Designing a minibinder against Paenibacillus contaminans cytochrome c

The target is a cytochrome c from Paenibacillus contaminans, a member of a family of heme-bearing electron carriers.

Target sequence, possibly one domain of the protein: MLTGIAALLFFTACGQGTNAAGDHGTASAEAARAEALYKKQCLSCHGANLEGKVGPDLRKVGSKLDEEQIAAILRDGAKGMPAFSKMLNDEEIEALARWLSRNN

The site combines helical target residues, including K40, Q41, S44, C45 and H46, with two loop stretches, V54 to P56 and K79 to M87.

Starting binder, 72 residues: SEAARERLLEFFPEIWRFVQERGPNGAEEIYELLRRNVEDPREIVELLKLIREMWPGLDREEFNRVIRRVEQ

The two are predicted to dock like this:
């Protein structure tokens, strides 16, 4: 006789909305913030499409520098480029650096 | 201040060019840039102080002399 009918497995609706919002939503929101920061802070020198103007072309910066190197440049500045440690907090700088590093 | 930080963004490309061309000695040219575009001398002083802090290659003593002159 079938005694295995007691299927007590409750796969309630996965809290996937919560988990997805926490993980992937955080990354997507970070990228959107980084893009907004770029448009406000960086575009005038590096161009709307990262093509460069008075500042260098950034379209391949992720192929030349890793994320941590980009963050260091953002914090400390370089010849001509301002140091952003006084204008942006660490989370904003890291978001920008990560976003920029995707450009290979 | 936030207002000064926002205003400073308008000048980033020109300051970048001055620093590249003049190295540490750009304070007078930066002051003239600000003077042409900013009417309030108190705002000019605030901007000069921010620029001094944000561009580490600039001559701090040169900026201090310009700032003192404007504050008079």
């Amino acid at each position: 006789m079938l005694t295995g009918i007691a299927a007590l497995l409750f796969f309630t609706a996965c809290g996937q909305g919560t988990n997805a919002a926490g993980d992937h939503g955080t990354a997507s929101a970070e990228a959107a913030r980084a893009e907004a920061l770029y448009k406000k802070q960086c575009l005038s020198c590096h161009g709307a499409n990262l093509e460069g103007k008075v500042g260098p072309d950034l379209r391949k910066v992720g192929s030349k520098l890793d994320e941590e190197q980009i963050a260091a440049i953002l914090r400390d500045g370089a010849k001509g480029m301002p140091a952003f440690s006084k204008m942006l907090n660490d989370e904003e700088i890291e978001a920008l650096a990560r976003w920029l590093s995707r450009n290979n | 201040s936030e207002a000064a930080r926002e205003r400073l963004l308008e000048f980033f490309p020109e300051i970048w060019r001055f620093v590249q061309e003049r190295g540490p000695n750009g304070a007078e040219e930066i002051y003239e840039l600000l003077r042409r575009n900013v009417e309030d001398p108190r705002e000019i002083v605030e901007l000069l102080k921010l620029i001094r802090e944000m561009w580490p290659g600039l001559d701090r003593e040169e900026f201090n002399r310009v700032i003192r002159r404007v504050e008079q």

All structures and all shifts in binding described here come from calculation, and no experiment has checked them. Each variant is made from the best design so far, the incumbent, and compared with it.

1. What does Q20E, in the binder's first helix, do to predicted binding? Result: Computed binding goes up, and the variant becomes the incumbent. Q20 only grazes the target's V54 and K79, whereas E20 rests against K79. A negative side chain beside a positive lysine is a likely reason for the gain.

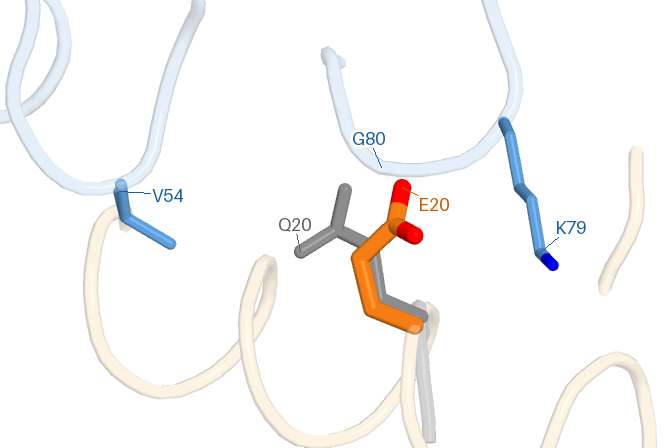
Q20E near the target's V54, K79 and G80, with the old side chain gray, the new one orange and target residues blue. Dashes in these pictures mark polar contacts in a single prediction; the text follows the consensus of the predictions, so the two can differ.

2. How does L8I, also in helix 1, fare? Result: The calculation favors it, and it is carried forward. L8 has no consistent contact with the target, but I8 lies against the target's M87. The two side chains are isomers, so the benefit probably comes from shape, with the branching of isoleucine bringing nonpolar surface to the methionine.

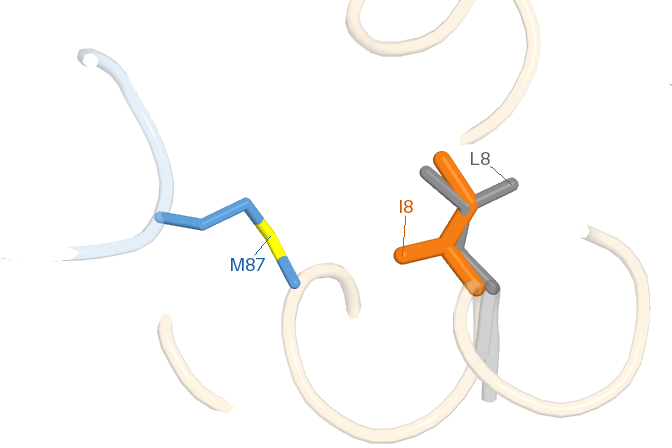
L8I with the target's M87.

3. What happens with P13A in helix 1? Result: Computed binding is essentially unchanged, and the incumbent stays. P13 sits against the target's S44 and C45, while the smaller A13 only brushes those residues and V54. Either the proline contacts contribute little, or alanine's greater ease in a helix offsets their loss.

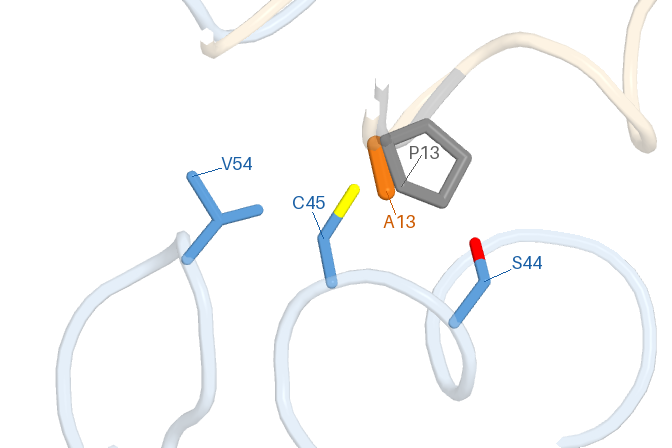
P13A with the target's S44, C45 and V54.

4. What is the effect of W16K in helix 1? Result: Computed binding goes down sharply, and the mutation is discarded. W16 spreads across the target's C45, H46, V54, G55, P56, G80 and M81. With lysine, the binder cannot be placed reliably on the target. A thin, charged chain is presumably a poor substitute for a broad ring on this largely nonpolar surface.

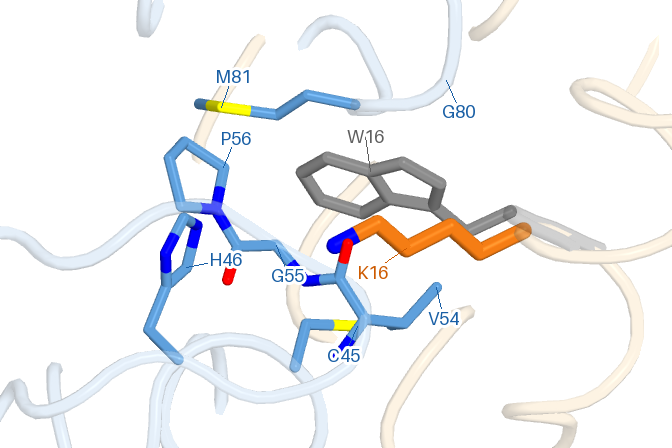
W16K, laid onto the earlier design's pose, with the target's C45, H46, V54, G55, P56, G80 and M81.

5. How does F12D, a helical turn earlier, compare? Result: It is far inferior by the score and is dropped. F12 leans on the target's P82 and F84, and the aspartate variant has no dependable modelled pose. Aspartate is short and costly to strip of water, so it probably cannot cover these hydrophobic residues.

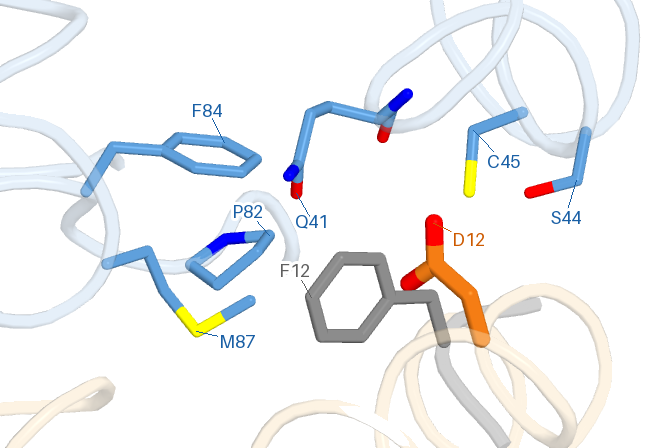
F12D, laid onto the earlier design's pose, with the target's Q41, S44, C45, P82, F84 and M87.

6. What follows when F12Q in helix 1 is combined with L50F in helix 3? Result: The pair is strongly disfavored by the calculation, and neither mutation is kept. Q12 gives up the packing on the target's P82 and F84 and hydrogen-bonds to the backbone of Q41. F50 skims the target's K86 and M87, where L50 has no regular contact. Elsewhere, the binder's I8 loses the target's M87, and its W55 loses M81. This variant cannot apportion the loss between the mutations.

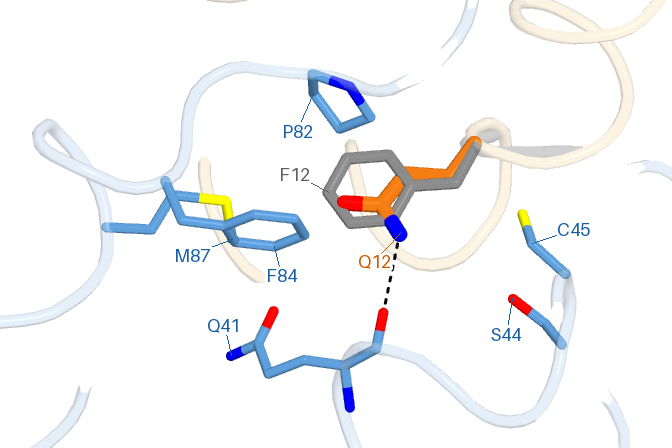
F12Q with the target's Q41, S44, C45, P82, F84 and M87.

7. What does L50F do alone? Result: Computed binding falls steeply, so the incumbent stands. No trustworthy pose emerges, although L50 has no lasting target contact to lose. The contacts leave this unexplained, but the bulky ring may disturb the binder's own packing. Since L50F could account for the previous result, the effect of F12Q remains unknown.

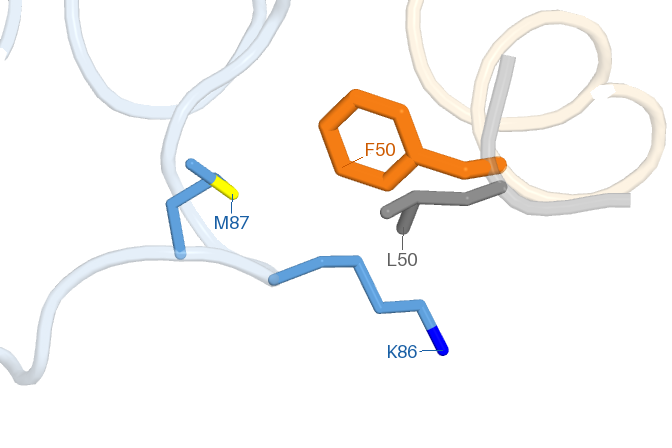
L50F, laid onto the earlier design's pose, with the target's K86 and M87.

8. How does F18L in helix 1 turn out? Result: It is superior by the score and joins Q20E and L8I in the incumbent. Neither phenylalanine nor leucine makes steady contact with the target here, so the interface offers no explanation. Leucine may suit the helix or the binder's interior better.

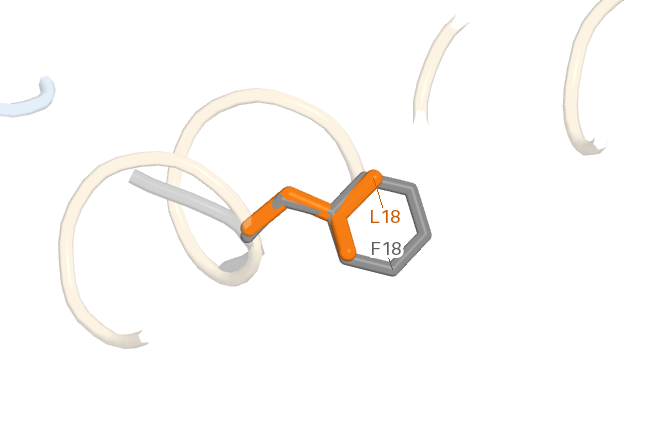
F18L, with no target residue close enough to be drawn.

9. What about F12M in helix 1? Result: The calculation finds little difference, and F12 is retained. M12 covers the target's P82 and F84 as phenylalanine does, although the binder's W55 loses contact with the target's M81. Set beside F12D, this suggests that the position needs nonpolar bulk, which need not be aromatic.

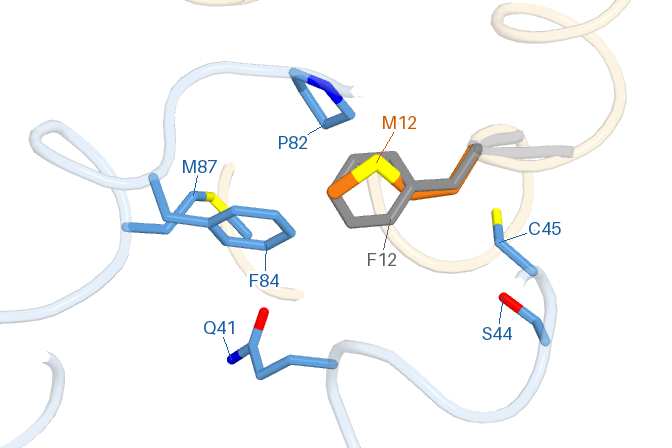
F12M with the target's Q41, S44, C45, P82, F84 and M87.

10. What does M54K in helix 3 do? Result: Computed binding drops a long way, and the variant is set aside. The binder's M54 nestles against the target's P82 and M87 and forms a backbone-to-backbone hydrogen bond with A83. With K54, the modelled pose becomes uncertain. Lysine has similar reach, but it probably brings an unwelcome charge to a hydrophobic patch, close to the target's positive K86.

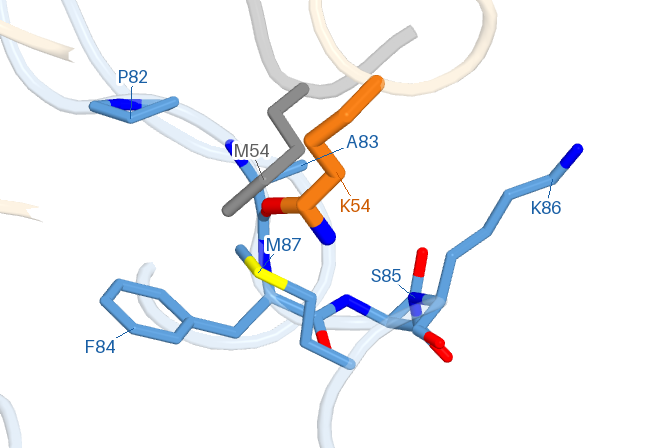
M54K with the target's P82, A83, F84, S85, K86 and M87.

11. How does P13A fare now that the incumbent carries F18L? Result: Computed binding again holds level, and proline stays. As before, close contact with the target's S44 and C45 gives way to glancing contact with these and V54. The repeat supports the view that the proline ring is dispensable.

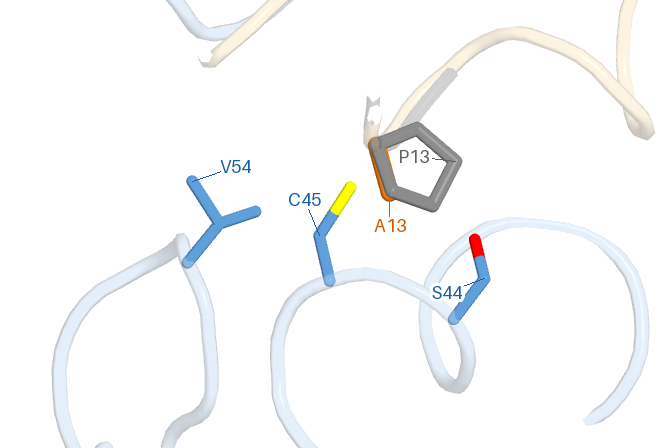
P13A with the target's S44, C45 and V54.

12. What is the outcome of R17Y in helix 1? Result: The calculation disfavors it heavily, and it is not adopted. R17 just reaches the target's V54, while Y17 has no persistent target contact. So faint a contact hardly explains so large a loss. Arginine's charge or its preference for helices may matter instead.

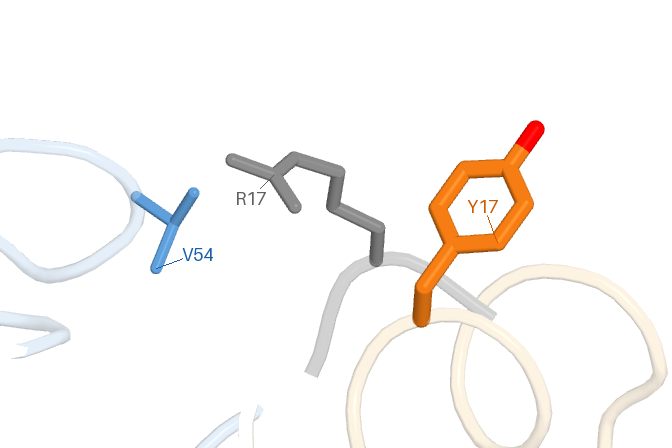
R17Y with the target's V54.

13. How does M54Y in helix 3 compare? Result: It is about even with the incumbent by the score, so methionine remains. Y54 keeps the backbone hydrogen bond to the target's A83 and the contact with M87, but trades P82 for K86. The binder's F12 gains the target's M87, while R5 loses M87 and L9 loses Q41. These shifts seem to balance. Together with M54K, they suggest that a large, uncharged side chain suits this position.

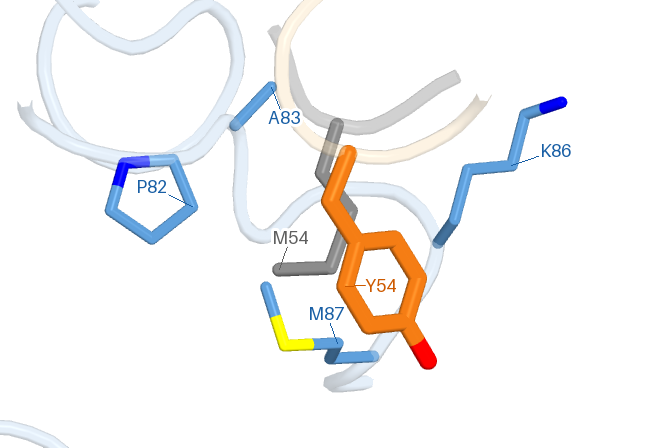
M54Y with the target's P82, A83, K86 and M87.

14. What happens with L50V in helix 3? Result: Computed binding goes down by a wide margin, and leucine is kept. In this incumbent L50 only skims the target's K86, yet the valine variant yields no reliable pose. Valine is shorter and less comfortable in a helix. With both a larger and a smaller residue faring badly, fit within the binder is a plausible cause.

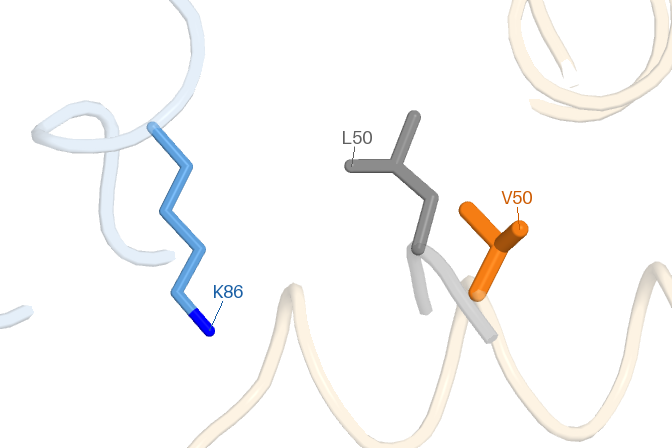
L50V with the target's K86.

15. What is the effect of W16L in helix 1? Result: The variant is greatly inferior by the score and is discarded. Tryptophan spans the target's C45 and H46, V54 to P56, and G80 and M81, whereas leucine leaves the binder without a settled pose. Since leucine adds no charge and still fares badly, as lysine does, the size and flat shape of the ring appear to matter.

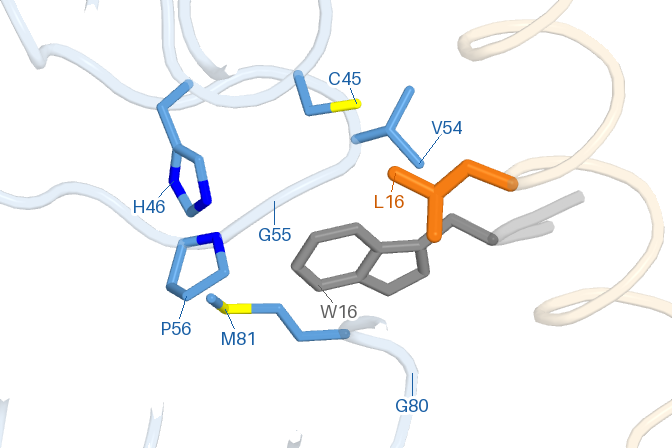
W16L with the target's C45, H46, V54, G55, P56, G80 and M81.

16. What follows when F12Y in helix 1 is combined with F63I in helix 4? Result: The pair is favored by the calculation, and both mutations enter the incumbent. Y12 stays on the target's P82 and F84, and also touches and hydrogen-bonds to Q41. Position 63 has no steady target contact before or after. The binder's L9 loses the target's Q41, and W55 loses M81. The new hydrogen bond is a plausible contributor, but neither mutation is tested alone, so neither can take the credit.

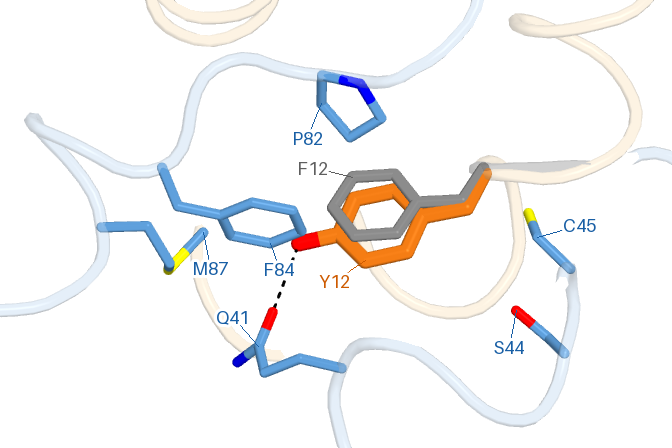
F12Y with the target's Q41, S44, C45, P82, F84 and M87.

17. How does L50M in helix 3 fare? Result: Computed binding scarcely moves, and the incumbent is unchanged. Both side chains only graze the target's M87. Methionine is flexible and close to leucine in volume, so it may fit a space that phenylalanine and valine do not.

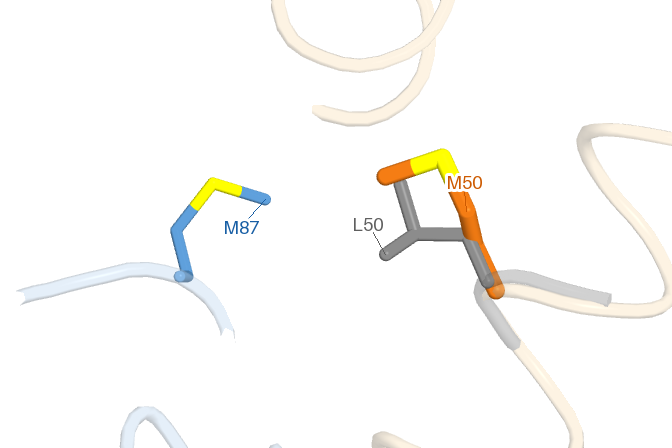
L50M with the target's M87.

The best design overall is variant 16, carrying L8I, F12Y, F18L, Q20E and F63I. Its computed binding is far above that of the starting binder, and its interface is predicted with confidence.

Final sequence: SEAARERILEFYPEIWRLVEERGPNGAEEIYELLRRNVEDPREIVELLKLIREMWPGLDREEINRVIRRVEQ

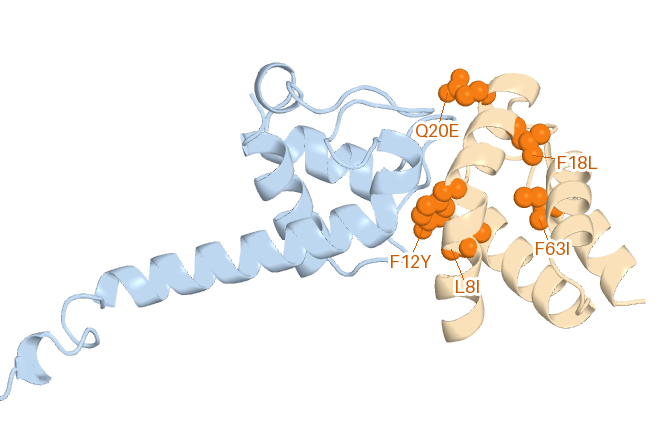
The final complex, with the target pale blue, the binder pale orange and side chains that differ from the start as orange spheres.

On this target, the predictions favor a nonpolar center supplied mainly by binder positions 12, 16 and 54. Position 16 wants tryptophan, lying across the target's C45, H46, V54 to P56, G80 and M81. Position 12 wants hydrophobic bulk on the target's P82 and F84: phenylalanine and methionine are comparable, and tyrosine, favored together with F63I, adds a hydrogen bond to Q41. Position 54 accepts methionine or tyrosine against the target's M87, with its backbone bonded to A83.

Around that center, the predictions favor glutamate at binder position 20, which forms a salt bridge with the target's K79 in the final model. They also favor isoleucine at 8, although its M87 contact does not persist, and leucine at 18, while 13 takes proline or alanine. Other binder contacts are present but untested: R5 bonds to the backbone of the target's K86 and M87, E6 and L9 meet K40, V19 lies on K79 and G80, and W55 covers G80 and P82.

The calculations argue against aspartate at binder position 12, lysine at 16 or 54, and leucine at 16. They also argue against tyrosine at 17 and phenylalanine or valine at 50, where arginine and a leucine-like residue, respectively, are best kept even though they hardly reach the target.